Interviewer: The target is a ricin-type beta-trefoil lectin domain protein from Streptomyces, and the binder is a 71-residue minibinder.

The target sequence is MKRPTARKAATRFTAMAAASLSVLAFASPASAGVTTVQPRSVTYYQFKNFYTGKCLDAGGQANGSAVQQYTCTGTVNQQWALRATGSGYFQLVVASSGRCMEVVNSAQSNNAVVQIADCNSGYNQQWTTQTSTHAGWPRLATRHSGKCLQPLNENTGDRIQQVQFDCYTAWSQEWNQS

The starting binder is MSLYEELKEEAERLVKNKKDAKHFIKRVMENFGEELAEMLKEVEKALEEEKDFNREEFIEKFLKVVEKYEQ

The two are predicted to dock like this:
């Protein structure tokens, strides 16, 4: 009996990685000229730190809950959707509550606290990637301050508070979206 | 920046600030390929057996392995 030959499906995703960040699952309903409306899928990602090996984690569901790191569990409080806001920025929306990652009070200082909060148009809830030395591990910078996401004092434990800090070449500021 | 320069810079920054050298080595072994990971096992073992940890000695031993790996 002949076997069907499943040829090597060359998965050519390398050129598409940046485009997938443009998934506008929450995008406008006002698409002119569309004869059919297809349901948008929301893709959720974990974000793993290059130094600590831990994942971005919402410590609770309520407005003002900490963004921390924790052993990667795959749970919905560690799953984040990127919602484009324009100009190369996006919100990070946690699956567990639908709330957005933000720097508290739009603070400009190093070690300002990162939390989840009700999503709004504030630049302190808008993030972009910066190229690092490790392909696939960009830094995450806020629009309002230009500073980068990292664990407080580069601590490696569970439940370590995430903060903004001046962007620089440091493994603790590098995050893999998977 | 070369791999040697990158690893030297990060090792010096983290180890000089009394960060966990065992954790650092583990992350290098997990993220820079199996060959380098195998070559670093001797350094990792030495860290576990040292009674008086010397950070300069660690960095020297670590970087010798990285340099050999790149050559």

What does the site look like?

Designer: It is mostly loops, presenting the target's aromatic F50, Y51, H134 and W171 and its acidic E154. The binder lays its first two helices across them. All structures and effects on binding here come from computational prediction, not measurement. Each design is compared with the parent sequence, meaning the best one so far.

Interviewer: What happens with R27Y, in the binder's helix 2?

Designer: R27 hydrogen-bonds to the target backbone at N49, F50 and Y51 and rests against Y51, close to the target's positive K48. With tyrosine, predicted binding is much weaker, and no reliable pose emerges. A rigid ring probably cannot replace arginine's spread of hydrogen-bond donors.

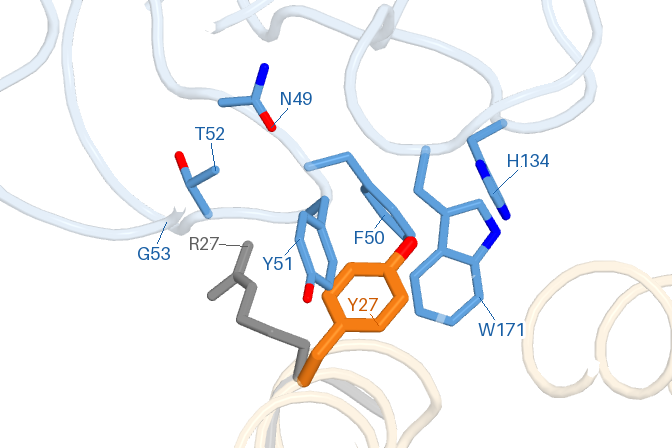
R27Y laid onto the parent pose near target N49, F50 and Y51, with the old side chain gray, the new one orange and target residues blue. Here and below, any dashes link polar atoms that lie close in one sampled model; the text follows the consensus of the predictions, so the two can differ.

Interviewer: And D20Q, in the same helix?

Designer: D20 only grazes the target's Y51. Computed binding goes down sharply, and the binder cannot be placed with confidence. So marginal a contact does not explain the loss.

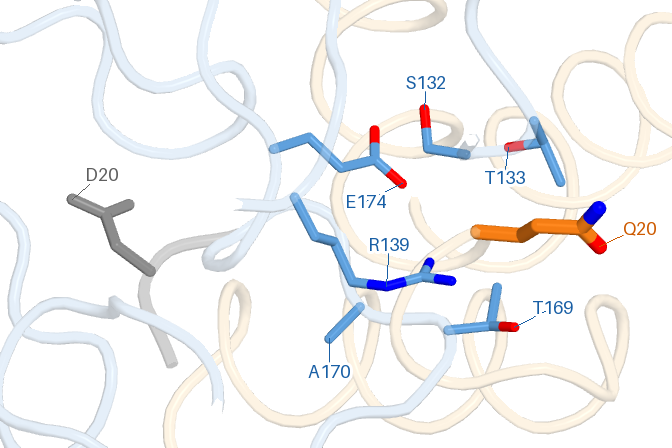
D20Q laid onto the parent pose, with target R139, T169 and E174.

Interviewer: What about E10Q/D20Q/N54D?

Designer: E10, in helix 1, lies against the target's W171 and near its like-charged E154. D20 skims target Y51, and N54, in a binder loop, has no lasting contact. Predicted affinity increases greatly, and this becomes the parent sequence.

Q10 stays on W171 and hydrogen-bonds to the target's T169 backbone, while Q20 and D54 make no steady contact. Binder N31 gains a hydrogen bond to the target backbone at F50, and binder K19 loses one at N153. Relief of charge repulsion is plausible, though this design alone cannot apportion the credit.

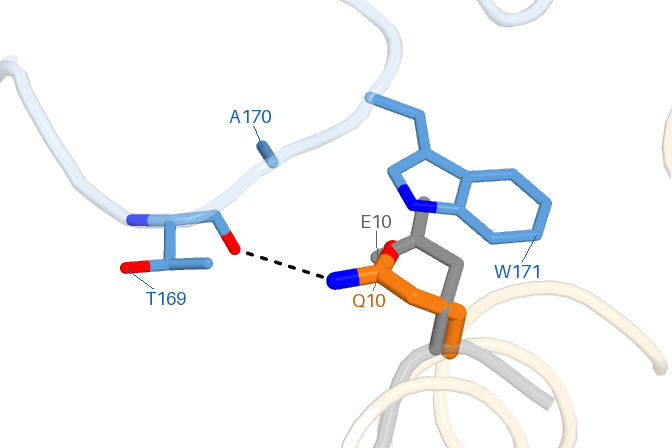
E10Q beside target T169, A170 and W171.

Interviewer: How does R13V fare on that parent?

Designer: R13, in helix 1, forms a salt bridge with the target's E154, and both hydrogen-bonds to and leans on its Y168. Predicted binding is far weaker, with no trustworthy pose. Valine presumably lacks the reach and charge to engage those partners.

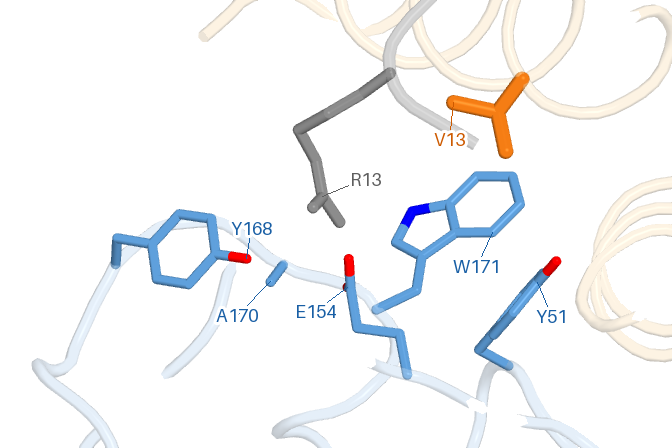
R13V overlaid on the parent pose near target E154 and Y168.

Interviewer: What does E6H/F24L/F32T do?

Designer: E6, in helix 1, hydrogen-bonds to the target's H134 and W171. In helix 2, F24 touches W171, and F32 touches target F50, H134 and W171. Computed binding goes down steeply, leaving the pose uncertain. Thinner packing around the tryptophan may be responsible, but the mutations cannot be separated here.

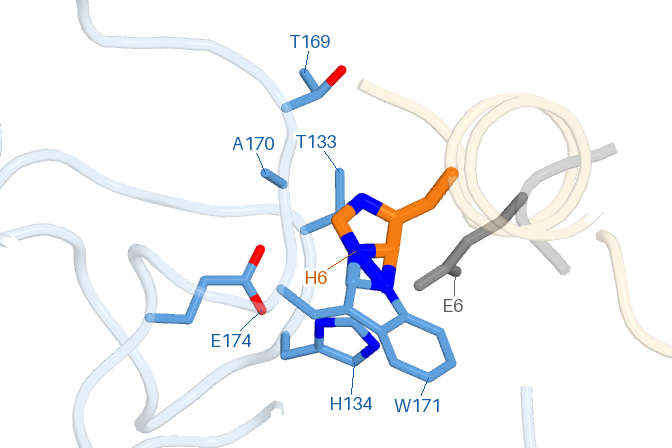
E6H near target H134 and W171.

Interviewer: And E6M/H23K/R27L?

Designer: E6 bonds to target H134 and W171, and R27 to the target backbone from N49 to Y51. H23, in helix 2, bonds to the Y51 backbone and sits against target Y51, T52 and T156. Predicted affinity decreases greatly, and no dependable complex results. Disturbing hydrogen bonds on both helices at once is a likely cause.

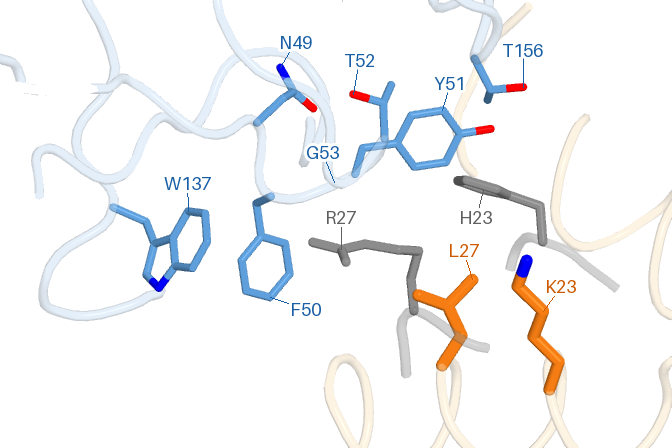
R27L and H23K with target N49, F50, Y51, T52 and T156.

Interviewer: What comes of Q10R/R13Q/R27K?

Designer: Q10 meets the target's T169 and W171, R13 its E154 and Y168, and R27 its backbone around F50. Predicted binding is much weaker, with the binder's placement unresolved. The replacements are all polar, which suggests that the position of charges and donors matters, though no single mutation can be blamed.

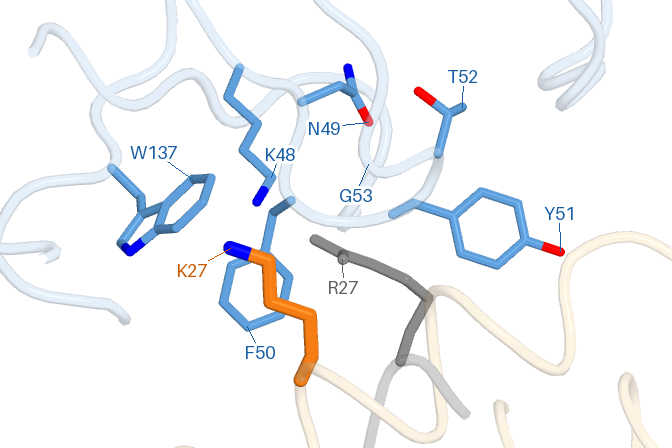
R27K laid onto the parent pose near target K48, N49, F50 and Y51.

Interviewer: How about E6M/L14F/F32H?

Designer: L14, in helix 1, rests on the target's Y51. E6 and F32 both contact its H134 and W171, and F32 also reaches its F50. Computed binding goes down a long way. Without a credible pose, I can only suspect that the fit around those rings is disrupted.

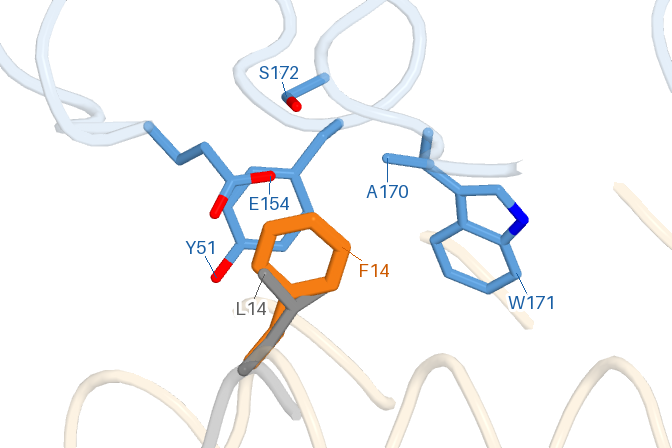
L14F, from the combined design, near target Y51, E154 and W171.

Interviewer: And L14F alone, replacing that leucine on the target's Y51?

Designer: Predicted affinity decreases, though less severely. F14 touches target Y51 and E154, while binder N31 loses its bond to the target's F50 backbone. The larger ring may nudge the neighbouring helix out of its preferred fit.

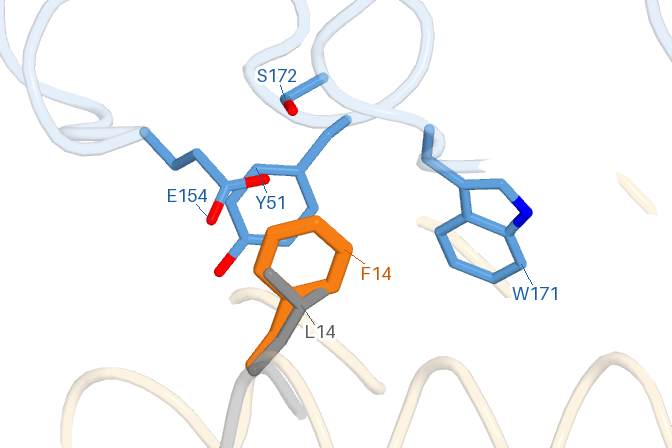
L14F alone beside target Y51 and E154.

Interviewer: What about Q10E, restoring the starting residue?

Designer: Q10 bonds to the target's T169 backbone and lies on its W171. Predicted binding becomes far weaker. Glutamate keeps the W171 contact but not the bond, and the pose shifts. Binder R27 and N31 lose their bonds to target N49 and F50, respectively, and binder F32 leaves target H134.

This isolates E10Q as important to the earlier gain, probably because a negative charge is unwelcome here, near the target's E154.

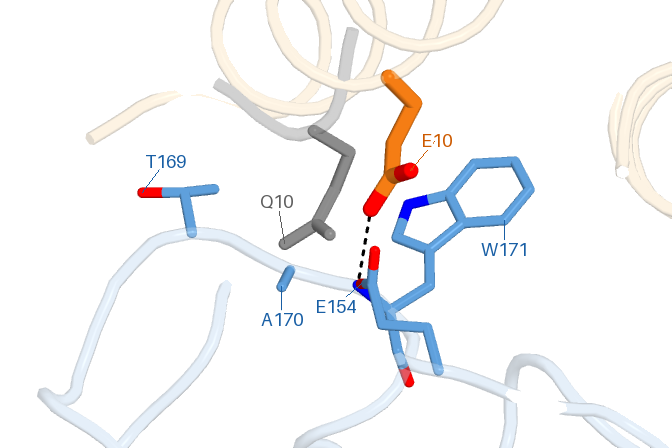
Q10E near target E154, T169 and W171, with the parent laid onto the new pose.

Interviewer: What happens with F32A?

Designer: F32 nestles against the target's F50, H134 and W171. Computed binding goes down heavily. Alanine has no steady contact, the binder moves, and its R27 and N31 again lose their bonds to target N49 and F50. The phenyl ring seems to brace helix 2 by spanning aromatic residues that a methyl group cannot reach.

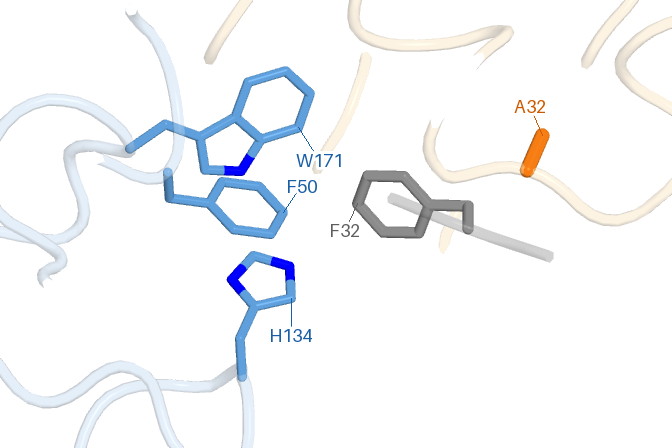
F32A with target F50, H134 and W171.

Interviewer: And its neighbour, N31L?

Designer: N31 rests on the target's F50 and hydrogen-bonds to its backbone. Predicted binding is stronger, so N31L joins the parent sequence. Leucine keeps the F50 contact without the bond. Binder E6 gains packing against target W171, while binder F32 loses touch with target H134. A nonpolar partner for the F50 ring is apparently worth more than the hydrogen bond.

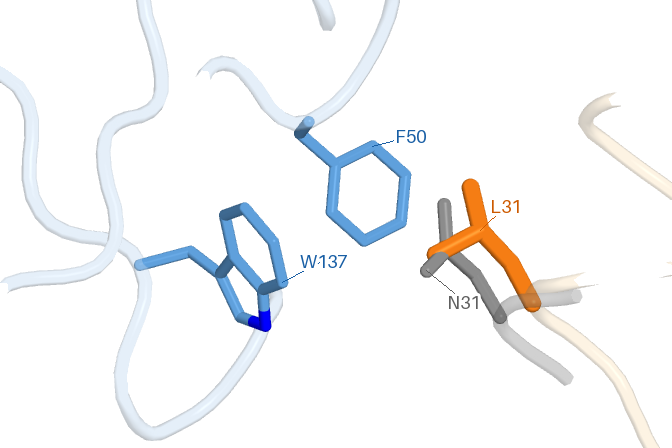
N31L near target F50 and W137.

Interviewer: How does L7E do?

Designer: L7, in helix 1, touches the target's W171. Predicted affinity is essentially unchanged, and the parent sequence stays. E7 still meets W171 in a shifted pose, where binder Q10 bonds to the W171 backbone, R13 packs against target E154, and F24 reaches target Y51. These additions may offset the cost of placing a charge beside the ring.

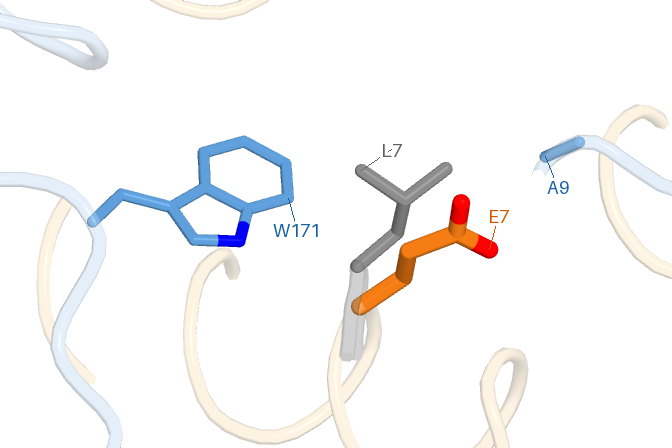
L7E near target W171, with the parent laid onto the new pose.

Interviewer: What about Q20M/F24Y/V28I, all in helix 2?

Designer: Q20 brushes the target's Y51, while F24 and V28 lie against its W171. Predicted affinity decreases sharply. Yet M20 and Y24 both pack against Y51, and Y24 and I28 retain W171, so the contacts do not explain the result. Crowding or a poorly accommodated hydroxyl is possible.

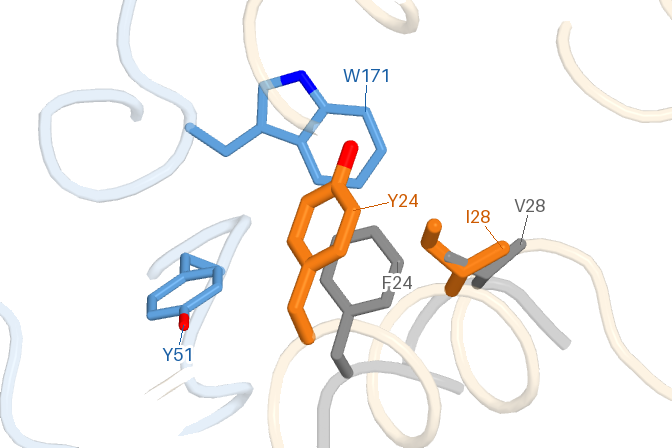
F24Y and V28I with target Y51 and W171.

Interviewer: And L31I, where the binder's leucine sits on target F50?

Designer: Computed binding goes down. Isoleucine still touches F50, so being nonpolar is apparently not enough. It branches closer to the backbone than leucine, which may suit the ring or the helix less well.

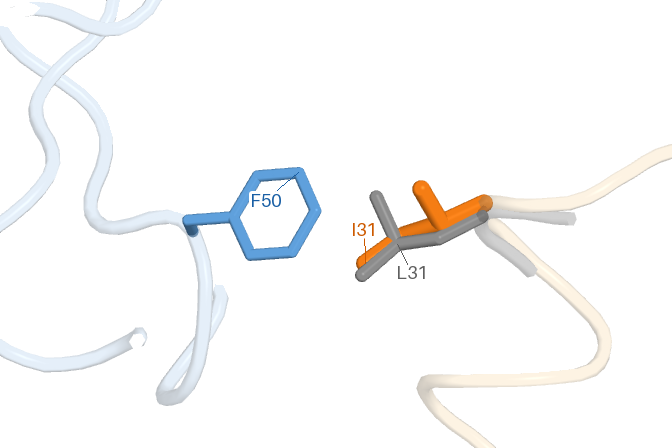
L31I beside target F50.

Interviewer: What does L14V do?

Designer: In this parent sequence, L14 contacts the target's Y51 and E154. Predicted binding is weaker. Valine keeps Y51 but falls short of E154. Since phenylalanine reaches both and also loses ground, the position seems to favor leucine's particular size and shape.

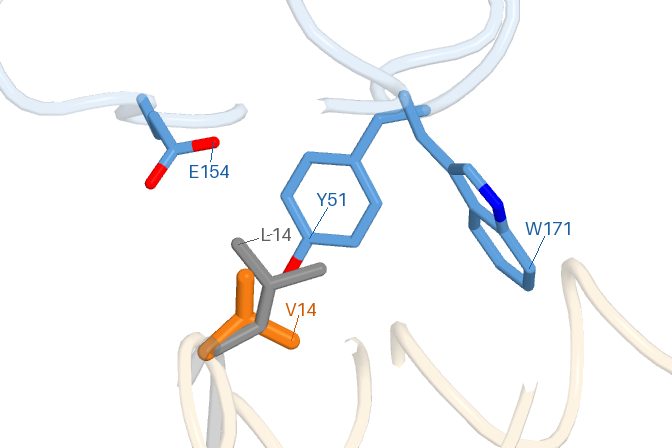
L14V near target Y51 and E154.

Interviewer: How about Q10M?

Designer: Q10 has its bond to the target's T169 backbone and its contact with target W171. Computed binding stays about level, and the mutation is not carried forward. Methionine lies on W171 without the bond, and binder L14 loses contact with target E154. This suggests that glutamine's advantage over glutamate owes more to being uncharged than to its hydrogen bond.

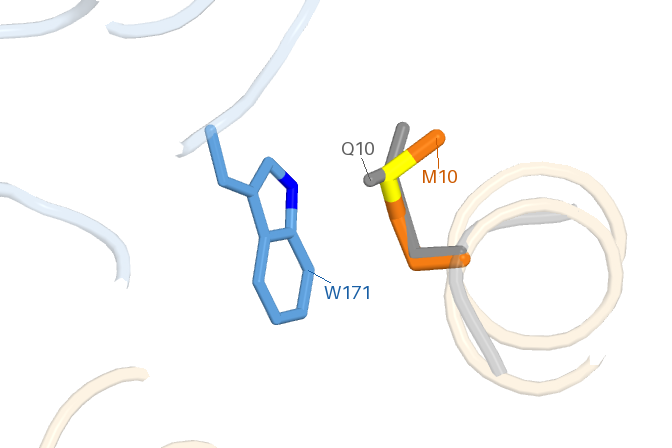
Q10M beside target W171, with the parent laid onto the new pose.

Interviewer: And R27L on its own?

Designer: Here R27 bonds to the target backbone at N49 and F50 and leans on Y51. Predicted affinity decreases greatly. Leucine touches target Y51 and W171 in an altered pose. Binder Q10 gains a bond to the W171 backbone and Q20 one to Y51, but F32 comes away from target F50. As with tyrosine, the likely cost is losing arginine's hold on the backbone.

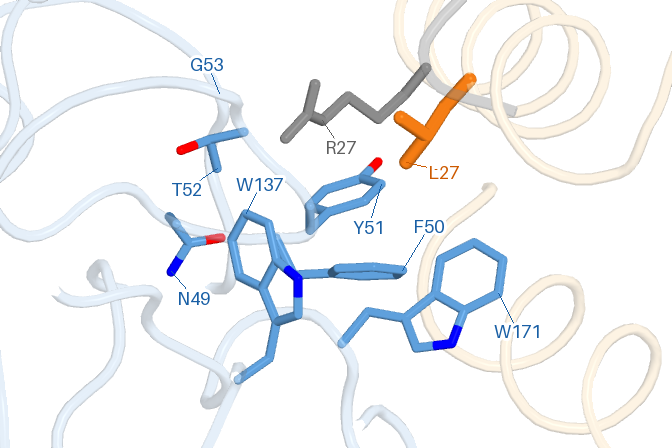
R27L with target N49, F50, Y51 and W171.

Interviewer: Which design is best overall?

Designer: The one carrying E10Q/D20Q/N31L/N54D. Its predicted binding is much stronger than the starting binder's, and its interface is modelled with confidence.

Its sequence is MSLYEELKEQAERLVKNKKQAKHFIKRVMELFGEELAEMLKEVEKALEEEKDFDREEFIEKFLKVVEKYEQ

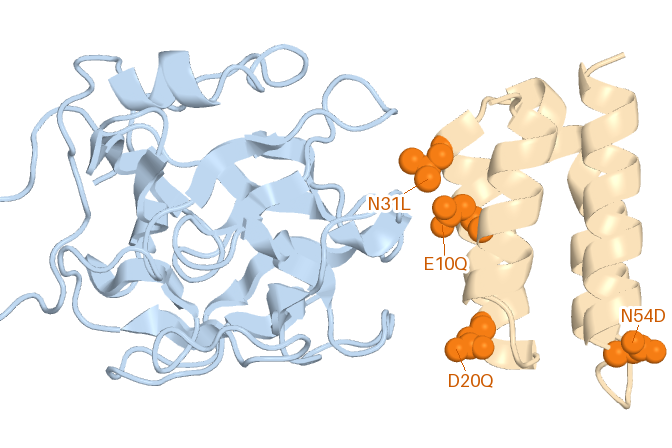
The whole final complex, with the target pale blue, the binder pale orange and the side chains of E10Q/D20Q/N31L/N54D as orange spheres.

Interviewer: So what does this target want from a binder?

Designer: The predictions favor well-fitted nonpolar side chains against its aromatic loops. On the binder, that means a large ring at 32, spanning target F50 and W171, leucine at 31 on F50, and leucine at 14 on target Y51. Binder position 10 does best with an uncharged residue, glutamine or methionine, against W171.

They also favor keeping the binder's arginines, R13 for target E154 and Y168, and R27 for the target backbone at N49 and F50. Binder E6, H23, F24 and V28 complete the interface and are sensible to keep, though they change only in combinations, so their individual needs remain uncertain. Binder position 7 tolerates glutamate, and neither Q20 nor D54 has a demonstrated benefit of its own.

The things to avoid in the binder are a negative charge at 10, replacing either arginine, cutting back the ring at 32, and assuming that any nonpolar residue can stand in for leucine at 14 or 31.